The starting design was a nanobody directed at an HPt domain-containing protein from Paracoccaceae.

Target sequence: MAQVSRLRCDEAMALDPARLVVLYAELGQDAAERVISAAMEDLAGHLNMLEDAATIGHRTRLRRTIAEICVLAEQVGLTSMVRVARHLAQCVEQDDPIAQSAVMARLGRIAERSLTEVWDLGDLSS

Starting nanobody: QVQLVESGGGLVQAEGSLRLSCLVSGDIFDDYTKGWYRQAPGKQREFVARIYLDGSLKYADSVRGRFTISKDNSKKTLYLQMGSLQPEDTAVYYCRLLGFRSYWGQGTQVTVSS

Here is the predicted structure of the unmutated complex.
């Protein structure tokens, strides 16, 4: 109960915009947007693959997909998403299907918020 | 293919009301975050309102209390009820679906005369 409440507070922090600002500064507008868009599309694809792997109980694919989600999310500064994905990996290693299901749902909610914020930040001008 | 088609725009007097609709073709409506944006002449496109998958809502400060976003999943339609309209609300209004992809409508013009 208390641990779930603490995770929900952390899950409200969808992204760290400083990471995106660094990408724009280093690569320029066009190149940064291409990197961000590619990462967002890959991330969305991996979230879909994660749901499929969980449905059929494919544990090796679950681990791999979670790891790839962490890499992609970290690239664009989705810090809450990385934290929840790491928690999901722990649930898979502990073979705890009830916790796995709850953390999967939490990941979906955080991903939704993160994706919308990234798309909105892509329209930024200084 | 996914298409977003806005309707309900037009010319209205200040303090008037309009209801915008966005009909979504394709089977993605239920699974995507939904929002309205607008672009006034000579300005950048700006966020207006959003409805998330869990039903929670977000509004730009400039429209809070005057605009209401809603949806009808059975009709695959997103709505924006706009009240107490002012000339500053004059813009092209766009619906948007947000998920692993972002889809835009073509826009509908709203013009508020004094």
């Amino acid at each position: 109960m208390a641990q779930v409440s603490r995770l929900r507070c952390d899950e409200a922090m969808a992204l760290d915009p400083a990471r995106l600002v660094v990408l724009y500064a280093e690569l320029g507008q066009d190149a940064a947007e291409r990197v961000i868009s590619a990462a967002m599309e890959d991330l969305a694809g991996h979230l879909n693959m994660l749901e499929d792997a969980a449905t059929i109980g494919h544990r090796t694919r679950l681990r791999r997909t979670i790891a790839e989600i962490c890499v992609l999310a970290e690239q664009v500064g989705l810090t809450s998403m990385v934290r929840v994905a790491r928690h999901l990996a722990q649930c898979v290693e502990q073979d705890d299907p009830i916790a796995q299901s709850a953390v999967m749902a939490r990941l979906g909610r955080i991903a939704e918020r993160s994706l919308t914020e990234v798309w909105d930040l892509g329209d930024l001008s200084s | 293919q996914v298409q977003l088609v806005e309707s309900g725009g037009g010319l209205v007097q200040a303090e008037g009301s309009l209801r915008l609709s966005c009909l979504v073709s394709g089977d993605i409506f239920d699974d995507y975050t939904k929002g309205w944006y607008r672009q006034a002449p000579g300005k950048q496109r700006e966020f207006v309102a959003r409805i998330y998958l869990d039903g929670s809502l977000k509004y730009a400060d400039s429209v809070r209390g005057r605009f209401t976003i809603s949806k009808d999943n059975s009709k695959k339609t997103l709505y924006l009820q706009m009240g107490s309209l002012q000339p500053e609300d004059t813009a092209v209004y766009y619906c948007r679906l947000l998920g692993f992809r972002s889809y835009w409508g073509q826009g509908t013009q709203v013009t508020v005369s004094s």

Residues are numbered sequentially along each chain, not by an antibody scheme. All structures and outcomes here come from computational prediction, and real binding may differ.

The nanobody lay along a helical stretch of the target. At one end, its Thr33 (CDR1) and its Tyr52, Leu53 and Ser56 (CDR2) gathered around the target's Glu112 and Arg113. At the other, its CDR3 met the target's Trp119, while its Tyr37, Arg50 and Arg96 converged on the target's Asp120. Each mutant was built from and compared with the template, the best design up to that point.

## Mutant 1: Y52R

The binder's Tyr52, in CDR2, rested against the target's Glu112 and Arg113. Replacing it with arginine brought a predicted loss, and the mutant could not be placed reliably on the target. Arginine might have paired with Glu112, but it probably repelled Arg113 and lacked the ring's flat packing surface.

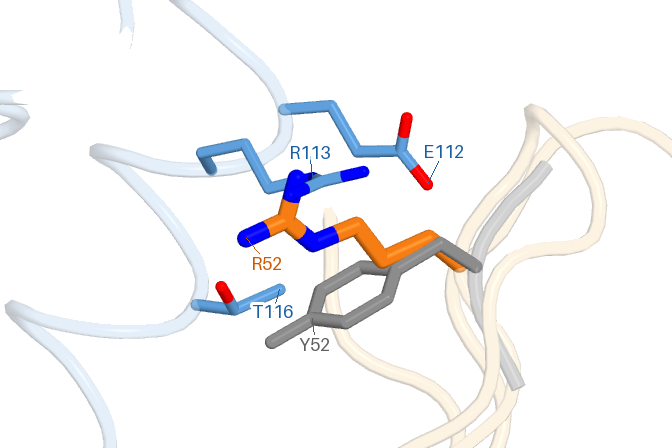
Y52R overlaid on the template's pose, with the old side chain gray, the new one orange, and target Glu112, Arg113 and Thr116 blue. Throughout, dashed lines are the polar contacts of just the one model drawn; the text counts only contacts that most of the models share.

## Mutant 2: D54E and L98Y

The binder's Asp54 (CDR2) only grazed the target's Arg113, while its Leu98 (CDR3) nestled against Thr116 and Trp119. With both enlarged, the mutant was expected to be a weaker binder. Its position was uncertain. Tyrosine may have crowded the space beside Trp119, though the longer acid could equally have been responsible.

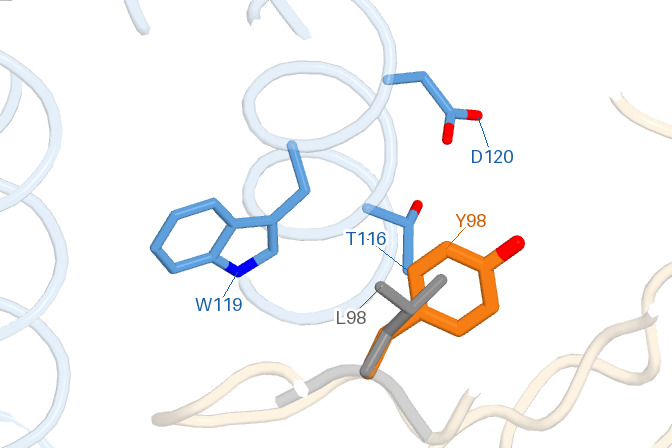
L98Y overlaid on the template's pose, near target Thr116, Trp119 and Asp120.

## Mutant 3: T33S and Y52E

The binder's Thr33 hydrogen-bonded to the target's Glu112 and touched Thr116, and Tyr52 covered Glu112 and Arg113. The pair of substitutions gave a predicted loss, with no dependable binding arrangement. Serine kept a hydroxyl but gave up a methyl group, and glutamate put negative charge beside Glu112. Either could have hurt.

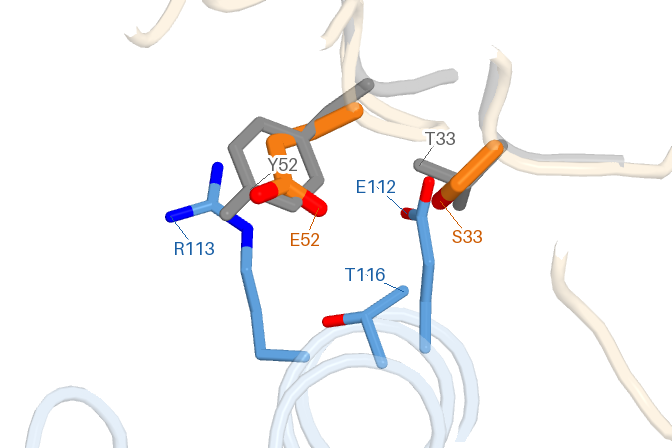
Y52E and T33S overlaid on the template's pose, near target Glu112, Arg113 and Thr116.

## Mutant 4: Y52S and G99F

Serine replaced the ring lying over the target's Glu112 and Arg113, and phenylalanine replaced CDR3's Gly99, whose backbone hydrogen-bonded to the target's Trp119. A weaker binder was expected. No clear pose emerged, perhaps because CDR2 lost packing or because CDR3 needed glycine's backbone freedom.

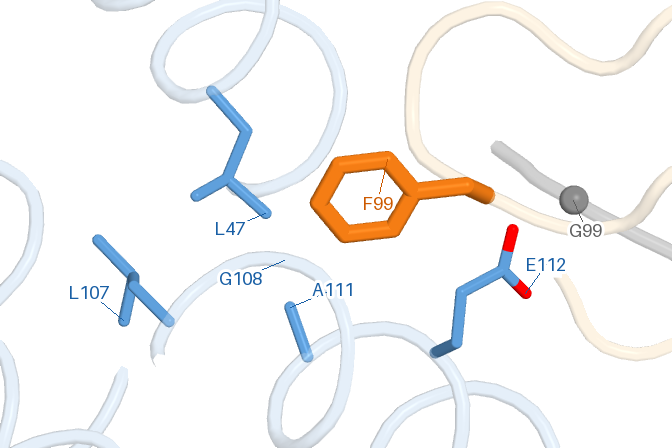
G99F, shown with target Leu47, Leu107, Gly108, Ala111 and Glu112.

## Mutant 5: Y52K and G99A

The same positions, which contacted the target's Glu112, Arg113 and Trp119, now received lysine and alanine. This was a predicted loss, and the docking was unresolved. Lysine resembled the arginine tried earlier and could explain the result alone, so little was learned about Gly99.

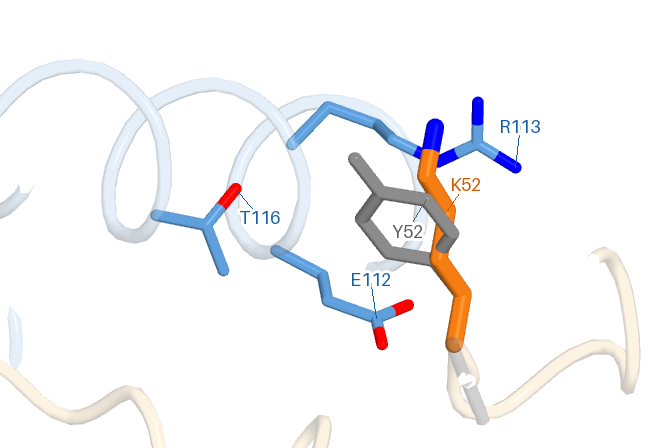
Y52K overlaid on the template's pose, near target Glu112, Arg113 and Thr116.

## Mutant 6: R96Y and F100M

In CDR3, Arg96 lay against the target's Trp119 and formed a salt bridge with Asp120, whereas Phe100 merely brushed Met40, Glu41, Leu115 and Trp119. The mutant was expected to bind more weakly and had no trustworthy placement. Removing the charge facing Asp120 was a plausible cause, although methionine's effect was not separated.

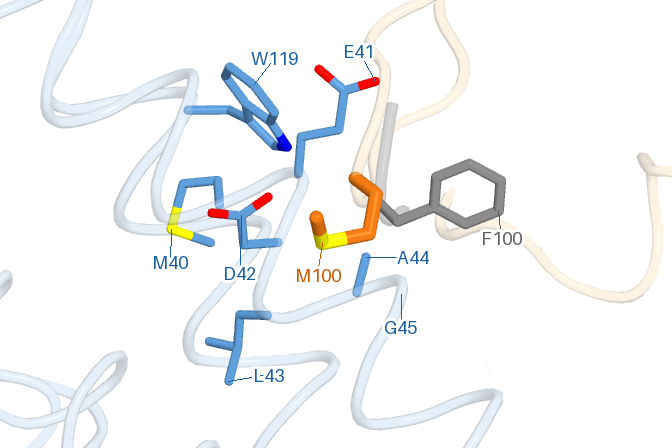
F100M overlaid on the template's pose, near target Met40 through Gly45 and Trp119.

## Mutant 7: Y52N and R96K

Asparagine replaced the binder's Tyr52 over the target's Glu112 and Arg113, and lysine replaced its Arg96 beside Trp119 and Asp120. A predicted loss followed, leaving the pose in doubt. Lysine preserved the charge but not arginine's flat, hydrogen-bonding tip. That may have mattered, but so may the missing ring.

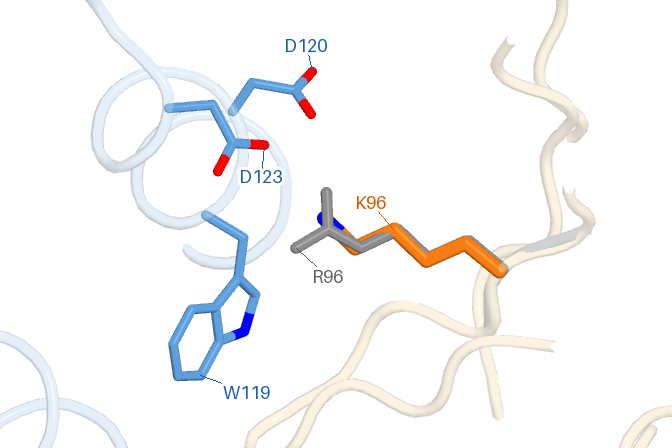
R96K overlaid on the template's pose, near target Trp119, Asp120 and Asp123.

## Mutant 8: R50S and Y52F

Both substitutions fell in CDR2, where Arg50 was salt-bridged to the target's Asp120 and Tyr52 leaned on Glu112 and Arg113. The prediction was for a weaker binder, without a settled orientation. Phenylalanine retained the ring, making the lost salt bridge the likelier cause, though a role for tyrosine's hydroxyl was not excluded.

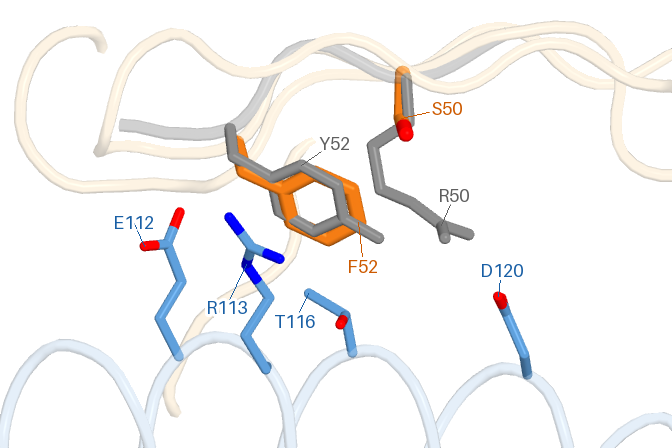
Y52F and R50S overlaid on the template's pose, near target Glu112, Arg113, Thr116 and Asp120.

## Mutant 9: F100A

The binder's Phe100 made only glancing contact with the target's Met40, Glu41, Leu115 and Trp119. Trimming it to alanine produced a predicted gain, and this mutant became the template. Ala100 fitted against Met40 and Glu41, and its backbone hydrogen-bonded to the target's Ser37. Removing a bulky, poorly engaged ring probably let the loop settle closer.

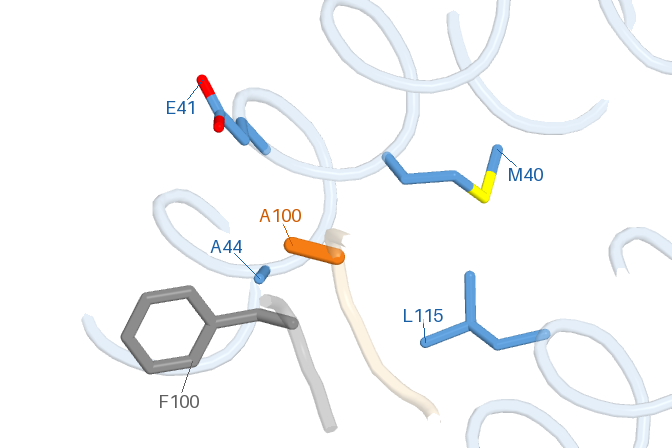
F100A, shown with target Met40, Glu41, Ala44 and Leu115.

## Mutant 10: D54E

In the new template, the binder's Asp54 sat at the fringe of the target's Arg109 and Arg113. Lengthening it by one methylene caused a large predicted loss, and the complex was no longer well defined. The sparse contacts did not explain this; aspartate may have helped shape the CDR2 turn.

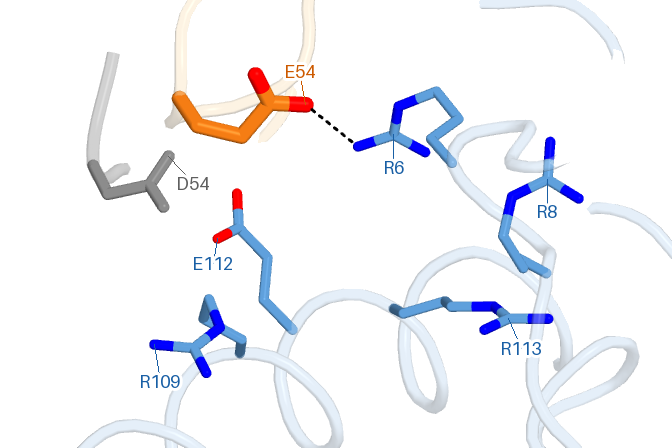
D54E, shown with target Arg6, Arg8, Arg109, Glu112 and Arg113.

## Mutant 11: R50F and Y52M

The binder's Arg50 touched the target's Thr116 and paired with Asp120, while Tyr52 lay over Glu112 and Arg113. With both replaced by nonpolar residues, the mutant was expected to be a much weaker binder. It found no convincing placement, possibly because greasy side chains made poor partners for this charged surface.

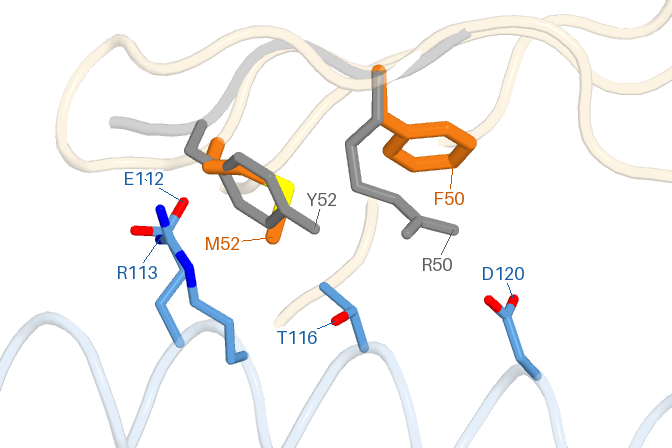
Y52M and R50F overlaid on the template's pose, near target Glu112, Arg113, Thr116 and Asp120.

## Mutant 12: Y52N and A100H

Asparagine again replaced the tyrosine covering the target's Glu112 and Arg113, and histidine replaced the binder's Ala100, which contacted the target's Ser37, Met40 and Glu41. The predicted loss was large, and no reliable pose remained. The mutant removed a well-seated ring and added one where trimming had helped, so both substitutions were suspect.

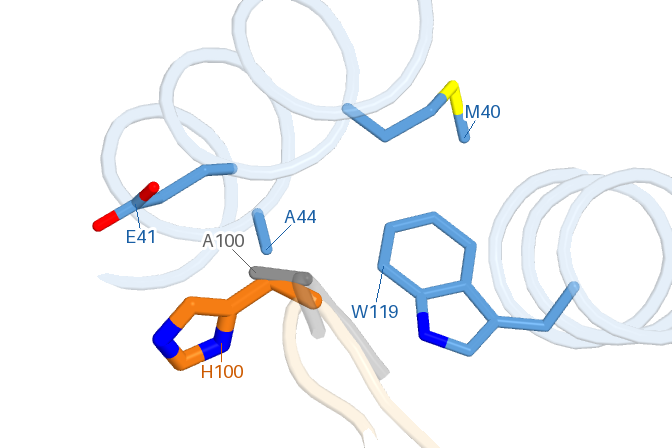
A100H, shown with target Met40, Glu41, Ala44 and Trp119.

## Mutant 13: T33Y and R96N

The binder's Thr33 engaged the target's Glu112 and Thr116. Its Arg96 touched Trp119 and now formed salt bridges with both Asp120 and Asp123. Substituting both was expected to weaken binding greatly, and the placement became uncertain. Tyrosine may have been too large for threonine's space, while short, neutral asparagine could not replace the salt bridges.

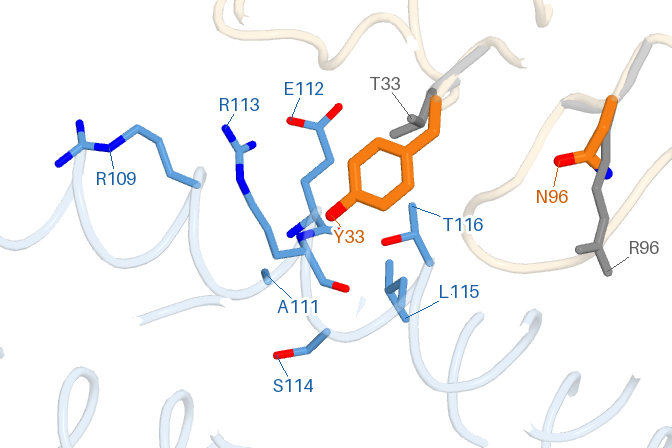
T33Y and R96N overlaid on the template's pose, near target Arg109 and Ala111 through Thr116.

## Mutant 14: L98T and S102A

In CDR3, Leu98 rested on the target's Thr116 and Trp119, and Ser102 also touched Trp119. This mutant was expected to be a stronger binder and took over as the template. Thr98 kept leucine's contacts and added a hydrogen bond to Thr116, while Ala102 stayed against Trp119.

Elsewhere, the binder's framework residues Tyr37 and Arg45 reached the target's Leu124, and Arg96 hydrogen-bonded to the backbone of Trp119, although Ala100 lost its packing against Met40. Threonine plausibly suited a partly polar spot, and alanine the face of a ring, but neither was tested alone.

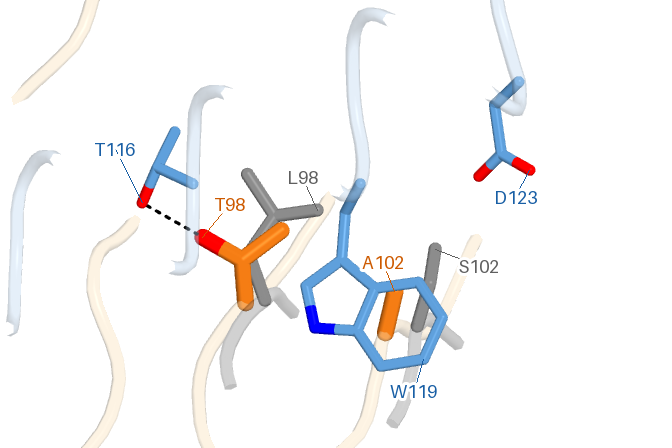
L98T and S102A, shown with target Thr116, Trp119 and Asp123.

## Mutant 15: R50Y

The binder's Arg50, which touched the target's Thr116 and formed a salt bridge with Asp120, became tyrosine. The result was a large predicted loss. Tyr50 still met Thr116 and hydrogen-bonded to Asp120, but packing disappeared between the binder's Tyr37 and Asp120, and between its Trp104 and the target's Leu124. A neutral hydrogen bond apparently could not stand in for the charge pair.

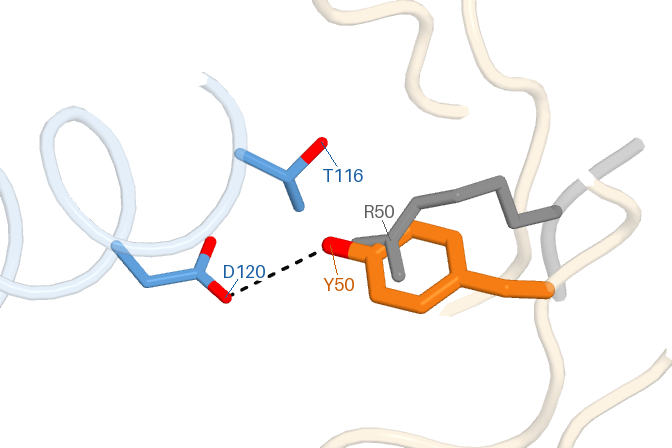
R50Y, shown with target Thr116 and Asp120.

## Mutant 16: L53T and S56D

In CDR2, Leu53 contacted the target's Glu112 through packing and a backbone hydrogen bond, and Ser56 hydrogen-bonded to Arg113. Together the substitutions yielded a predicted gain and were carried forward in the template.

Thr53 kept the old contacts and added a side-chain hydrogen bond to Glu112, while Asp56 formed a salt bridge with Arg113. The binder's Asp54 also paired with Arg113, and its Thr33 gained a hydrogen bond to the target's Thr116. The loop probably matched the target's charges better, though the credit could not be divided.

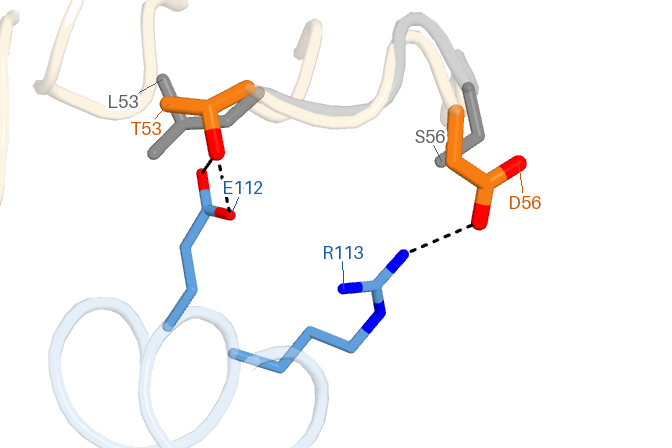
L53T and S56D, shown with target Glu112 and Arg113.

## Mutant 17: Y52W

Tryptophan offered a larger ring where the binder's Tyr52 met the target's Glu112 and Arg113. The mutant was expected to be a weaker binder. Trp52 kept those contacts and reached Thr116, but the binder's Arg45 and Arg96 lost packing against the target's Leu124 and Asp123, respectively. Extra bulk at one end may have loosened the other.

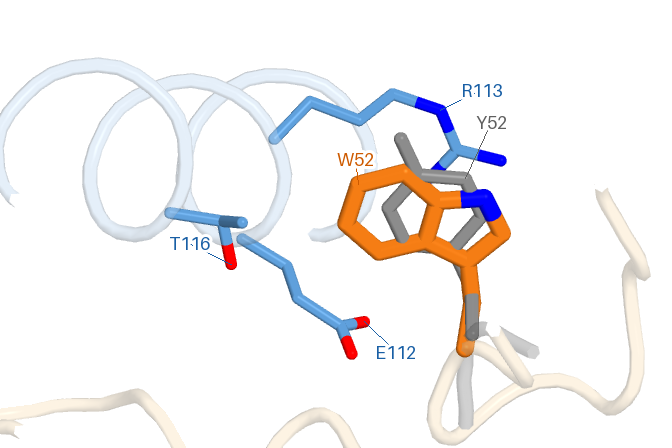
Y52W, shown with target Glu112, Arg113 and Thr116.

## Mutant 18: T98K and A100R

The binder's Thr98 hydrogen-bonded to the target's Thr116 and lay against Trp119, while Ala100 by now only skimmed Met40, Glu41, Ala44 and Trp119. Installing long, positive side chains at both sites led to a large predicted loss.

The nanobody shifted: Lys98 retained only Trp119, and Arg100 scarcely reached the target's Asn48. The binder's Lys58 gained a salt bridge to the target's Glu117, but hydrogen bonds from Thr33 to Thr116 and from Arg96 to the Trp119 backbone vanished. One or both new residues were probably too long for the close fit.

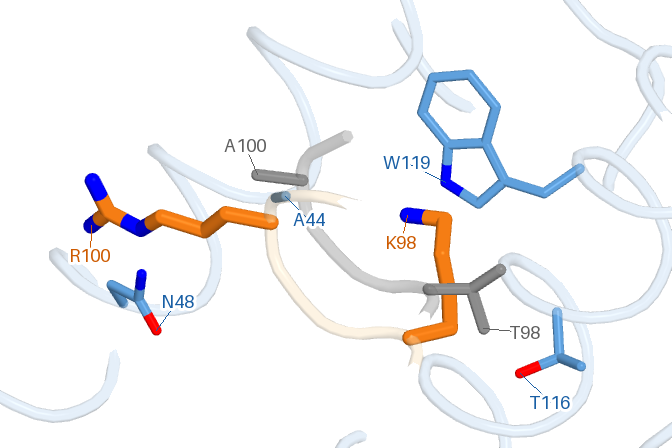
T98K and A100R, shown with target Ala44, Asn48, Thr116 and Trp119.

## Mutant 19: D56Q and R96N

The binder's Asp56 paired with the target's Arg113, and its Arg96 bound Asp120, Asp123 and the backbone of Trp119. Neutralizing both gave a predicted loss. Gln56 still hydrogen-bonded to Arg113, but Asn96 made no lasting contact. The binder's Arg45 formed a salt bridge with Asp123, yet it and Tyr37 left Leu124, and Thr33 lost its hydrogen bond to Thr116. The forfeited charge pairs were the likely cause.

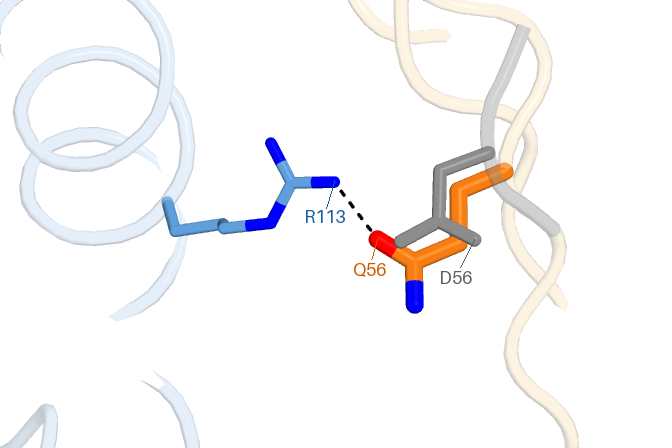
D56Q, shown with target Arg113.

## What the target wants

The best design was mutant 16, carrying L53T, S56D, L98T, F100A and S102A. It was expected to be a much stronger binder than the starting nanobody, and its interface was modelled with confidence.

Final sequence: QVQLVESGGGLVQAEGSLRLSCLVSGDIFDDYTKGWYRQAPGKQREFVARIYTDGDLKYADSVRGRFTISKDNSKKTLYLQMGSLQPEDTAVYYCRLTGARAYWGQGTQVTVSS

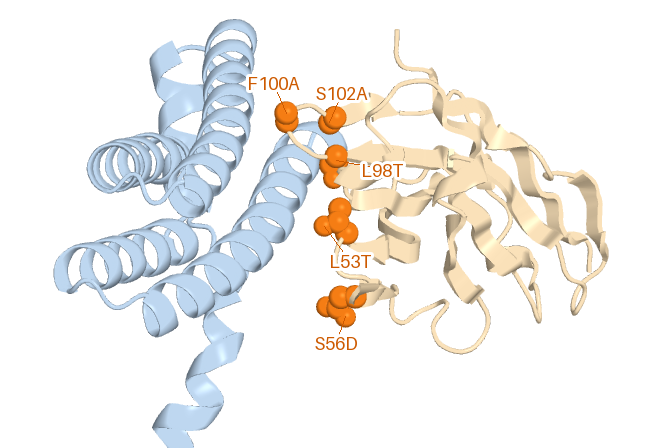
The final complex, with the target pale blue, the binder pale orange and side chains that differ from the start as orange spheres.

The predictions favored matching the charges along the target's helix. The binder's Arg50 and Arg96 served the acidic patch of Asp120 and Asp123, while its Asp54 and Asp56 answered Arg113. Small hydroxyl-bearing threonines at binder positions 33, 53 and 98 hydrogen-bonded to the target's Glu112 or Thr116, and tyrosine remained the preferred residue at 52.

Around the target's Trp119, the predictions favored a compact CDR3, with Gly99, Ala100 and Ala102. At the edges, the binder's Arg101 paired with the target's Glu41, and its framework residues Tyr37, Arg45 and Trp104 covered Leu124.

The clearest things to avoid, each tested alone, were tyrosine in place of Arg50, glutamate at 54, arginine or tryptophan at 52, and phenylalanine at 100. Replacing Arg96 or enlarging positions 33, 98 or 99 also accompanied predicted losses, though always alongside another substitution.